# Mutating an antibody Fv against a Streptomyces MazF family transcriptional regulator

Target sequence: MKRGDVWSLPDERHVLVVSLSGLDEAYGAVLGLVLHPAGRYPDTAMSVGIDTPIPCTAVAVNLQQLRAVRFAEATHQGTVDPATMARVDQALRAVLDL

Starting Fv, numbered sequentially along each chain: VH: QVQLQESGPGLVKPSETLSLTCTVSGFSISRYYWHWVRQAPGKGLEWLGVIASGGSTDYNTPFTSRLTISVDTSKNQFSLKLSSVTAADTAVYYCARGTTSTIDHWGQGTLVTVSS VL: EIVLTQSPDFQSVTPKEKVTITCRASQSVDIFLHWYQQKPDQSPKLLIKHATILMSGIPSRFSGSGSGTDFTLTINSLEAEDAATYYCQQEVGDSMTFGQGTKLEIK

Predicted starting complex, target first:
């Protein structure tokens, strides 16, 4: 799994992978942001609107460790563009005080 | 109409291996996630682990050294082996179908007693 | 490990009354808290997923609310058939965990 990938899990959860690419193979898990439907969350300094691959909002405080088994029946939806990922990076730095 | 049925010995001696099989009907085991959950008499539910159709597993931390979950797609079955059992492993054992987040179909459960 | 603590452990209830059961998580589970009903001598049954979403076939008198650490299951007008043990469950941590259960009995 690669940084910037969006996956739809069988439980209807959508996840943006934000950890180092290949961490699933090396560690058995990834770090991801749980994605919410566009317009469900208010805009904040720590929320990033995403248009592609699916319309959604990434909430930086909702960073989760996701074990690789969760992705066994998951669907790859695509990859977030570099400009949007730069905004996600900024939101993560703000949440993590970096 | 997915149906799950546990089968196996109801009595296991201490230090031996508890072995159960779940037979799935009305749905192909090649999809979804297949769980084992147990319930000690008069106690709450305890998740043991899950196997995905491709063979990926995830086990509850206390059981990682003792638990093996496997799948046999040709028989539409999945199984549990719990080694080195003690009286604390006496419980009703449920097999179940779900995702990695929820469990939506449960077998009827089978009581396994660990006793000399 | 994320611990789920339910309240109360036991409640004797009168039909037609509103019943409220709470579940508190030791760490945030966002909306990823689920509710199960287990009637005597039966397997558990999923009632509510993602804190608020009623499963198909579950009566509308059941509802769920909450996010983060504090969650509530409500039965708005209790029926005799609702006598059961209720469990909350999370899956955000390393393992699925269940609350200790809340047993409802009819007066």
């Amino acid at each position: 799994m690669k940084r910037g990938d969006v996956w739809s899990l069988p439980d209807e959860r959508h996840v943006l992978v934000v950890s180092l690419s290949g961490l699933d193979e090396a560690y058995g898990a990834v770090l991801g942001l749980v994605l919410h439907p566009a317009g469900r969350y208010p805009d904040t300094a720590m929320s990033v609107g995403i248009d592609t691959p699916i319309p959604c909002t990434a909430v930086a405080v909702n960073l989760q460790q996701l074990r690789a088994v969760r992705f066994a029946e998951a669907t790859h939806q695509g990859t977030v563009d570099p400009a949007t990922m730069a905004r996600v990076d900024q939101a993560l730095r703000a949440v993590l005080d970096l | 109409q997915v149906q799950l049925q546990e089968s196996g010995p109801g009595l296991v001696k201490p230090s031996e291996t508890l072995s159960l099989t779940c037979t799935v009907s009305g749905f192909s085991i090649s999809r979804y996630y297949w769980h084992w959950v147990r319930q000690a008499p008069g106690k709450g539910l305890e998740w043991l682990g899950v196997i995905a159709s491709g063979g990926s597993t995830d086990y509850n931390t206390p059981f990682t050294s003792r638990l093996t979950i496997s799948v046999d797609t040709s028989k539409n079955q999945f199984s549990l082996k719990l080694s080195s059992v003690t009286a604390a492993d006496t419980a009703v054992y449920y097999c179940a179908r779900g995702t990695t987040s929820t469990i939506d179909h449960w077998g009827q459960g089978t009581l396994v007693t660990v006793s000399s | 490990e994320i611990v789920l603590t339910q309240s109360p452990d036991f409640q004797s209830v009168t039909p037609k009354e509103k019943v409220t059961i709470t579940c508190r998580a030791s760490q945030s589970v966002d909306i990823f808290l689920h509710w199960y009903q287990q009637k005597p001598d039966q397997s558990p049954k999923l009632l509510i997923k993602h804190a608020t979403i009623l499963m198909s076939g579950i009566p509308s008198r059941f509802s769920g609310s909450g996010s983060g650490t504090d969650f509530t299951l409500t039965i708005n007008s209790l029926e005799a058939e609702d006598a059961a043990t209720y469990y909350c469950q999370q899956e955000v941590g390393d393992s699925m965990t269940f609350g200790q259960g809340t047993k409802l009995e009819i007066k």

All structures and binding outcomes here are a model's predictions, and none is measured.

## 1. Heavy S56L and T102W

In the starting design, heavy S56 in CDR-H2 only grazes target V69, and heavy T102 in CDR-H3 has no stable contact. With both mutated, the variant is more likely to bind, by the model, and becomes the template for further mutations. The leucine rests against target helix residues A68 and V69, and the tryptophan against D11 and E12. Both probably cover surface that the smaller residues leave open, though their contributions cannot be separated.

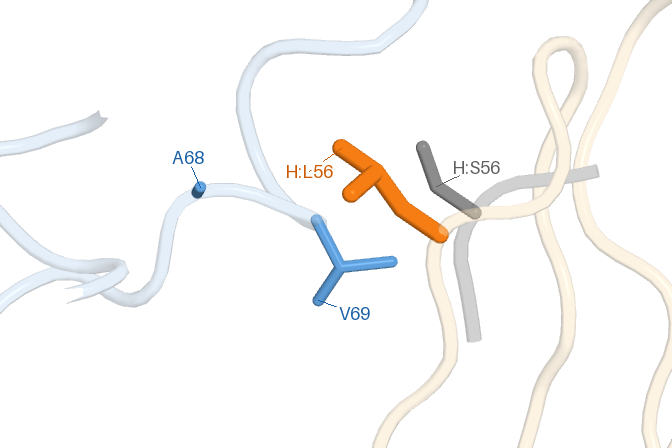
Heavy S56L, with the old side chain in gray, the new one in orange, and target A68 and V69 in blue. Dashes in these pictures mark polar contacts in a single prediction; a bond that most other predictions lack is treated as absent in the text.

## 2. Heavy D58E

Heavy D58 in CDR-H2 lies against target R67 and V69, forming a salt bridge with the arginine. The modelled likelihood of binding hardly moves, so the template keeps aspartate. Glutamate makes the same contacts, which suggests that this charge pair tolerates an extra methylene.

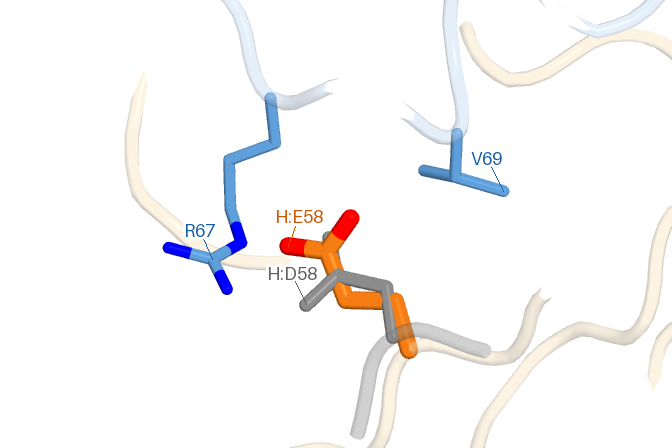
Heavy D58E beside target R67 and V69.

## 3. Heavy S101H

Heavy S101 in CDR-H3 sits against target D11 and hydrogen bonds to it. The model finds this variant less likely to bind, and serine stays. Histidine keeps the hydrogen bond and touches target L9 and R13, but the salt bridge from light K49 to target E12 disappears. The ring may be too bulky to fit without shifting its neighbors.

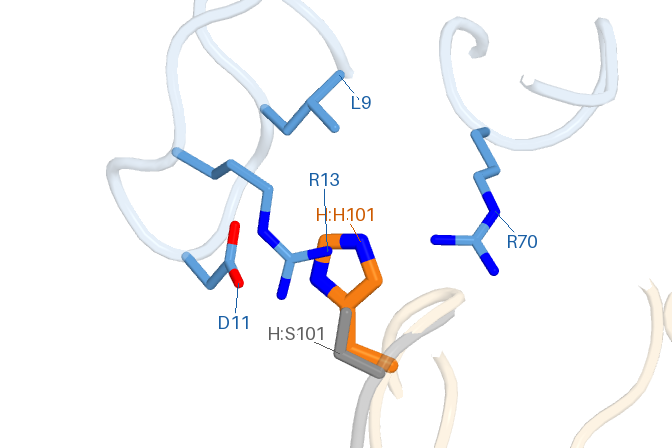
Heavy S101H with target L9, D11, R13 and R70.

## 4. Light K49H

Light K49, a framework residue, forms a salt bridge with target E12. The variant is predicted to be about as likely to bind as the template, which is retained. Histidine makes no lasting contact, so the bridge seems dispensable, and its loss alone probably does not explain variant 3.

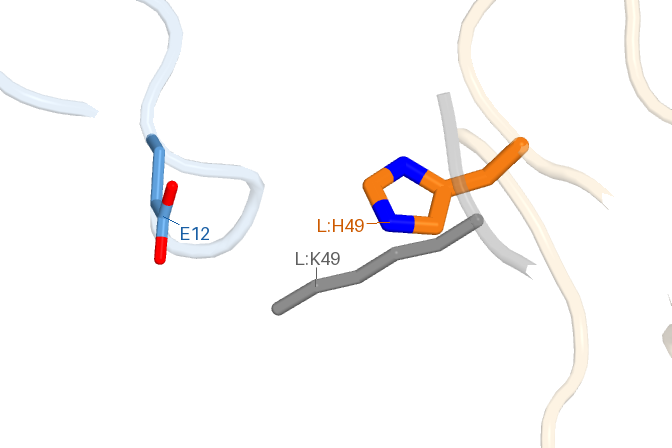
Light K49H and target E12.

## 5. Heavy D58Q and light F32D

Heavy D58 pairs with target R67 and touches V69, while light F32 in CDR-L1 leans on target R13. Binding becomes less likely in the model, and neither mutation is kept. Glutamine holds only the V69 contact, and the new aspartate forms a salt bridge with R13. That bridge apparently cannot offset losing the R67 pairing, the aromatic packing, or both.

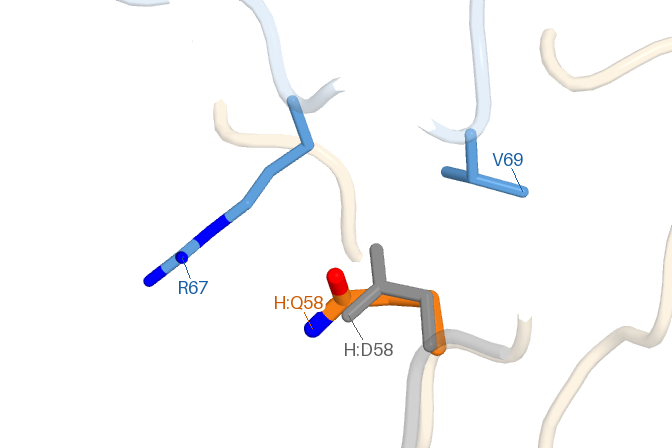
Heavy D58Q with target R67 and V69.

## 6. Heavy L56S and W102S

Heavy L56 covers target A68 and V69, and heavy W102 covers target D11 and E12. By the model, the double serine variant is far less likely to bind, so the template stands. Heavy S56 reaches only V69, and heavy S102 has no steady partner. This mirrors variant 1 and supports a need for bulk at one or both positions.

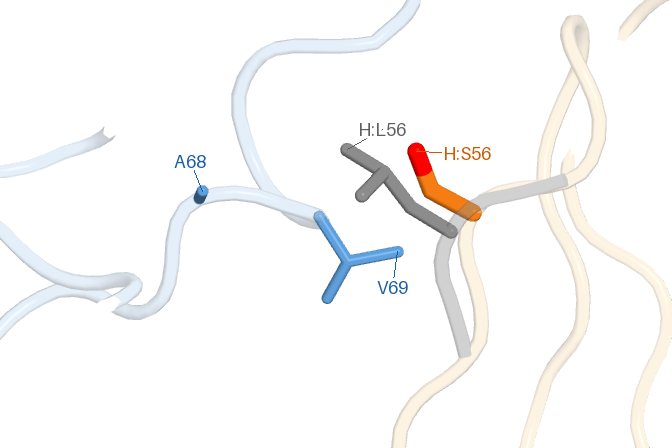
Heavy L56S near target A68 and V69.

## 7. Heavy L56S and W102I

The same two residues change, the leucine on target A68 and V69 and the tryptophan on target D11 and E12. This variant is also much less likely to bind in the prediction and is dropped. The model cannot place it reliably, so there are no contacts to interpret. Hydrophobicity alone at heavy 102 seems insufficient, at least with serine at heavy 56.

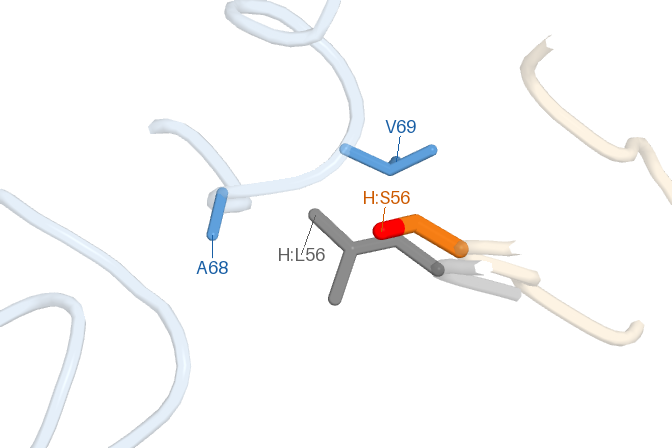
Heavy L56S, shown with target A68 and V69.

## 8. Heavy Y32G and light F32Y

Heavy Y32 in CDR-H1 just brushes target E73, and light F32 rests on target R13. Together the mutations make binding more likely, by the model, and both enter the template. The glycine backbone hydrogen bonds to E73, while the new tyrosine preserves the packing against R13. Removing the heavy-chain ring may let the backbone approach the target, but neither mutation is tested alone.

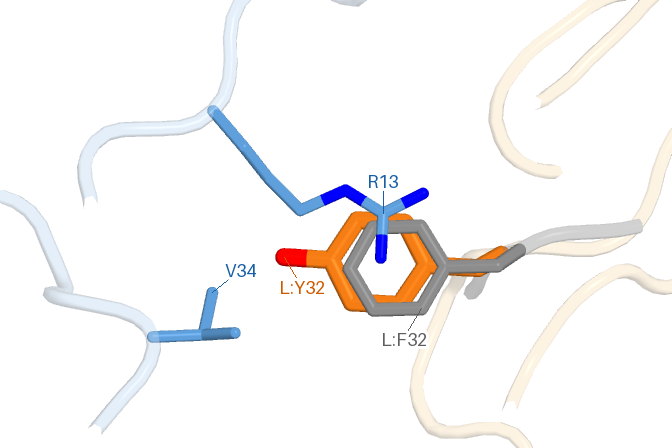
Light F32Y beside target R13 and V34.

## 9. Heavy T57V and T100E

Heavy T57 in CDR-H2 has marginal contact with target V69, and heavy T100 in CDR-H3 lies against target R70. The model rates binding about equally likely, and both threonines stay. Valine remains peripheral, whereas glutamate touches target L9, P10 and R70 and hydrogen bonds to the D11 backbone, close to that residue's negative charge.

Elsewhere, heavy L56 gains target A72 and light H50 gains target D11, while heavy Y33 loses target V69 and light K49 loses its salt bridge. The gains plausibly cancel against these losses and the charge repulsion.

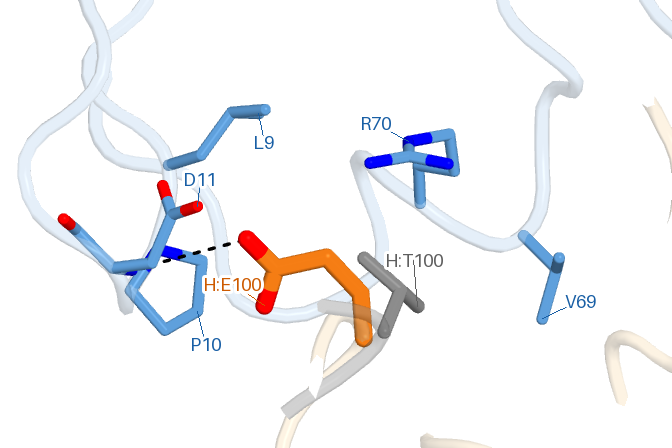
Heavy T100E among target L9, P10, D11, V69 and R70.

## 10. Heavy D58I and light E91Y

Heavy D58 pairs with target R67. Light E91 in CDR-L3, although near the acidic target D11, forms salt bridges with target R13 and R70, and its backbone hydrogen bonds to R70. Replacing both acids leaves the variant less likely to bind in the model, and it is set aside.

Isoleucine still touches R67 and V69, and tyrosine lies against R70 with the backbone bond intact. Heavy T100 gains hydrogen bonds as heavy S101 loses them. The likeliest cost is the loss of salt bridges at both mutated sites.

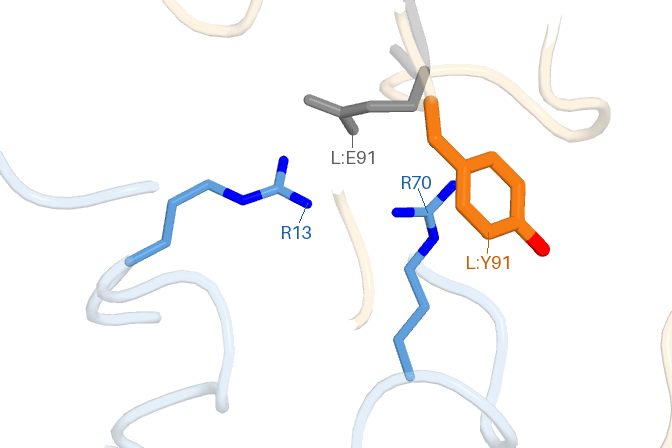
Light E91Y with target R13 and R70.

## 11. Heavy Y33E

Heavy Y33 in CDR-H1 nestles among target P10, V69, A72 and E73 and hydrogen bonds to the target backbone at V69, R70, A72 and E73. Binding is predicted to be less likely, so tyrosine remains. Glutamate touches only E73. Heavy S53 picks up a bond to the target A72 backbone, while light H50 loses one to the target D11 backbone. A flexible acid probably cannot replace the ring's combination of packing and a well-placed hydrogen bond donor.

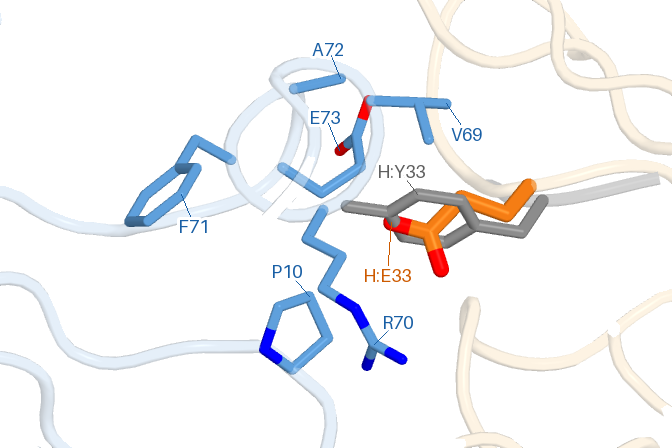
Heavy Y33E with target P10, V69, R70, F71, A72 and E73.

## 12. Heavy D58Y and light E91R

Heavy D58 bridges to target R67, and light E91 to target R13 and R70. The model judges the variant far less likely to bind, leaving the template unchanged. No dependable binding arrangement emerges, so the explanation rests on chemistry: removing both acids and adding a positive charge opposite these arginines should turn attraction into repulsion.

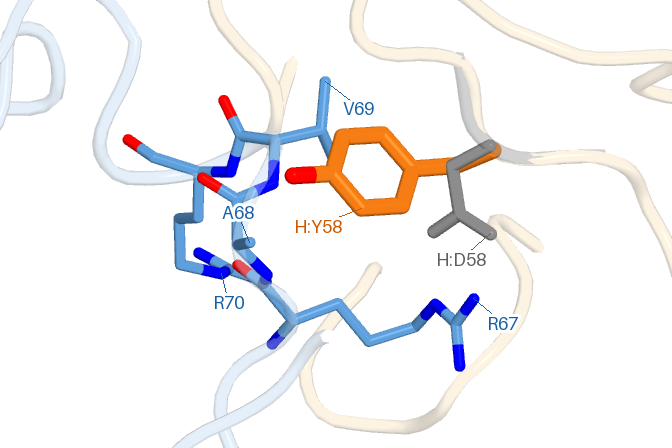
Heavy D58Y laid onto the earlier design's pose, with target R67, A68, V69 and R70.

## 13. Light E91D

Light E91, which pairs with target R13 and R70 near D11, is shortened by a methylene. By the model, this variant is more likely to bind, and it becomes the template. Aspartate keeps the R13 salt bridge and the backbone bond to R70, stays near D11, and loses the R70 salt bridge. These contacts do not explain the gain, though a shorter acid may fit with less strain.

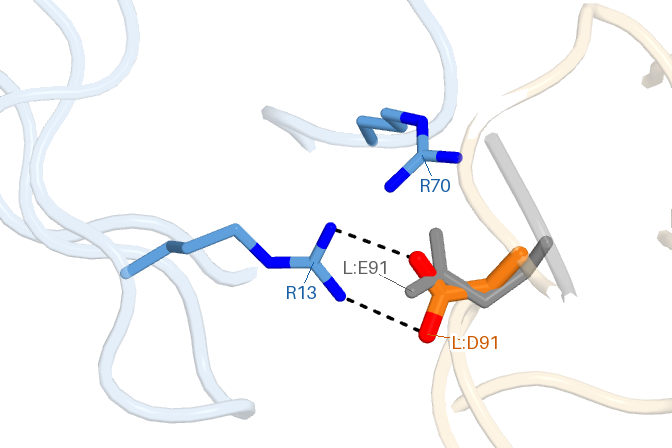
Light E91D beside target R13 and R70.

## 14. Heavy S101K

In this template, heavy S101 hydrogen bonds to both target D11 and R13. Lysine makes predicted binding far less likely and is not carried forward. It touches target D11 and R70 but makes neither hydrogen bond, and its positive charge sits near R70. Heavy T99 gains contact with D11. Taken with the histidine variant, this suggests a site suited to a small polar residue, with repulsion adding to the penalty for bulk.

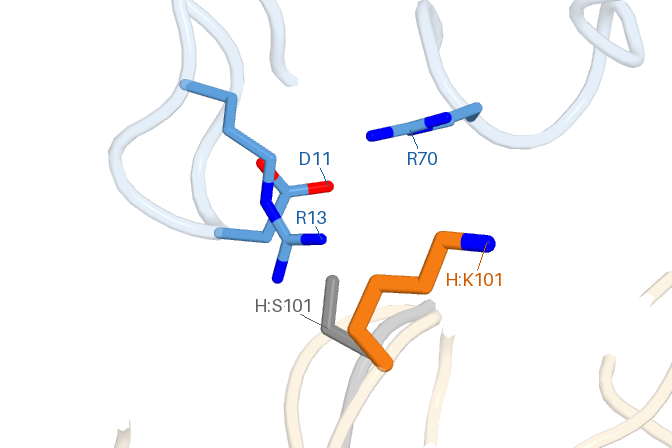
Heavy S101K among target D11, R13 and R70.

## 15. Light S95E

Light S95 in CDR-L3 has no persistent contact with the target. The computed likelihood of binding is essentially unchanged, and the template keeps serine. Glutamate finds no partner either, presumably because it is too far from the target.

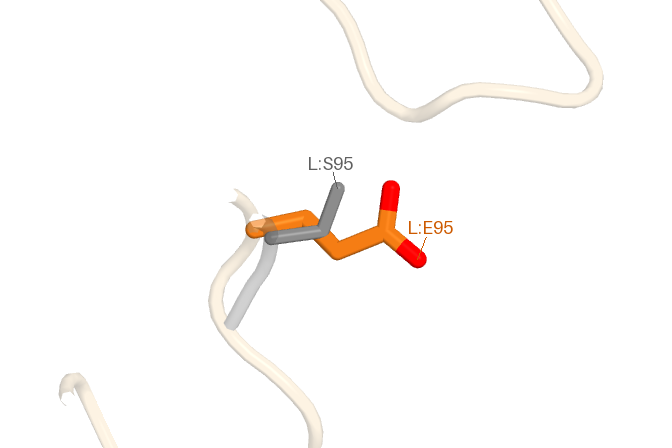
Light S95E, with no target residue close enough to draw.

## 16. Heavy D58G and light D91Y

Heavy D58 pairs with target R67 and touches V69, while light D91 pairs with target R13. The variant comes out less likely to bind in the model, so both aspartates stay. Glycine scarcely reaches its former partners, and tyrosine rests on target R70, bonding through its backbone to R13 and R70.

Heavy Y33 and T100 trade their packing on target V69 for other contacts, and heavy S101 loses its bond to target D11. As in variant 10, new neutral contacts seem a poor substitute for the salt bridges.

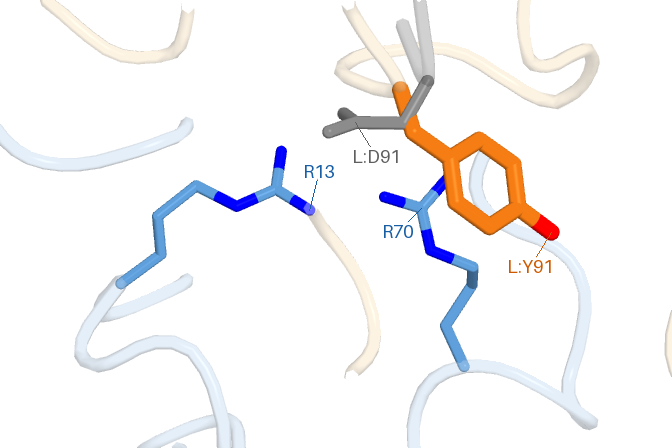
Light D91Y with target R13 and R70.

## 17. Light I53T

Light I53 in CDR-L2 does not consistently touch the target. Binding is about as likely as before, by the model, and the template is retained. Threonine also stays out of contact, which probably explains the tolerance, although heavy V50 loses its packing against target V69.

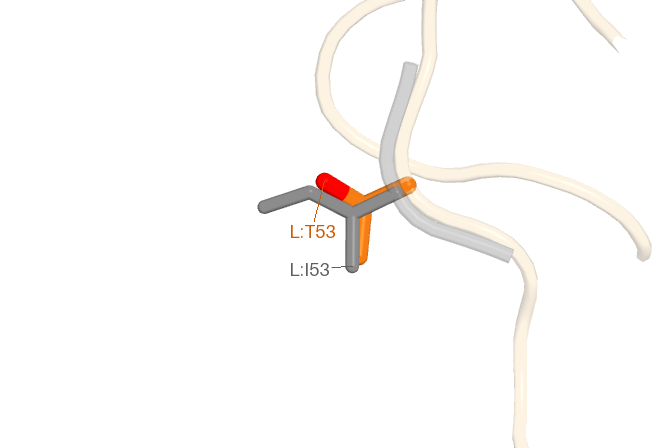
Light I53T, with no target residue near enough to show.

## The resulting design and what the target favors

The best design is variant 13, carrying heavy Y32G, S56L and T102W with light F32Y and E91D. By the model, it is far more likely to bind than the starting Fv, and its interface is predicted with moderate confidence.

Final sequence: VH: QVQLQESGPGLVKPSETLSLTCTVSGFSISRGYWHWVRQAPGKGLEWLGVIASGGLTDYNTPFTSRLTISVDTSKNQFSLKLSSVTAADTAVYYCARGTTSWIDHWGQGTLVTVSS VL: EIVLTQSPDFQSVTPKEKVTITCRASQSVDIYLHWYQQKPDQSPKLLIKHATILMSGIPSRFSGSGSGTDFTLTINSLEAEDAATYYCQQDVGDSMTFGQGTKLEIK

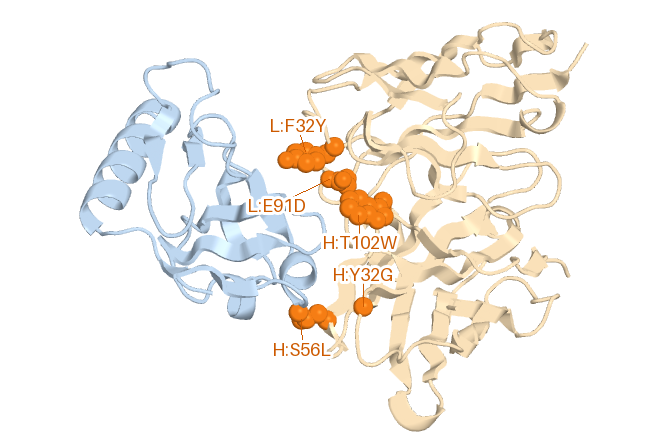
The final complex, with the target in pale blue, the binder in pale orange, and side chains that differ from the start as orange spheres.

The predictions favor nonpolar packing around target V69, supplied by heavy Y33, V50 and L56. The tyrosine also hydrogen bonds to the target backbone, while heavy S53 and the backbone of heavy G32 hold target E73. Around target D11 and R13, they favor a small polar residue at heavy 101 and aromatic rings at heavy 102 and light 32. The gains from heavy L56 with W102, and from heavy G32 with light Y32, are known only as pairs.

Opposite the target's arginines, the model prefers acids: aspartate or glutamate at heavy 58 for R67, and aspartate at light 91 for R13. Single mutations at light 49, 53 and 95 make little difference. The changes to avoid, on these predictions, are bulk or positive charge at heavy 101, an acid in place of heavy Y33, shrinking heavy 56 and 102 together, and removing both acids at heavy 58 and light 91.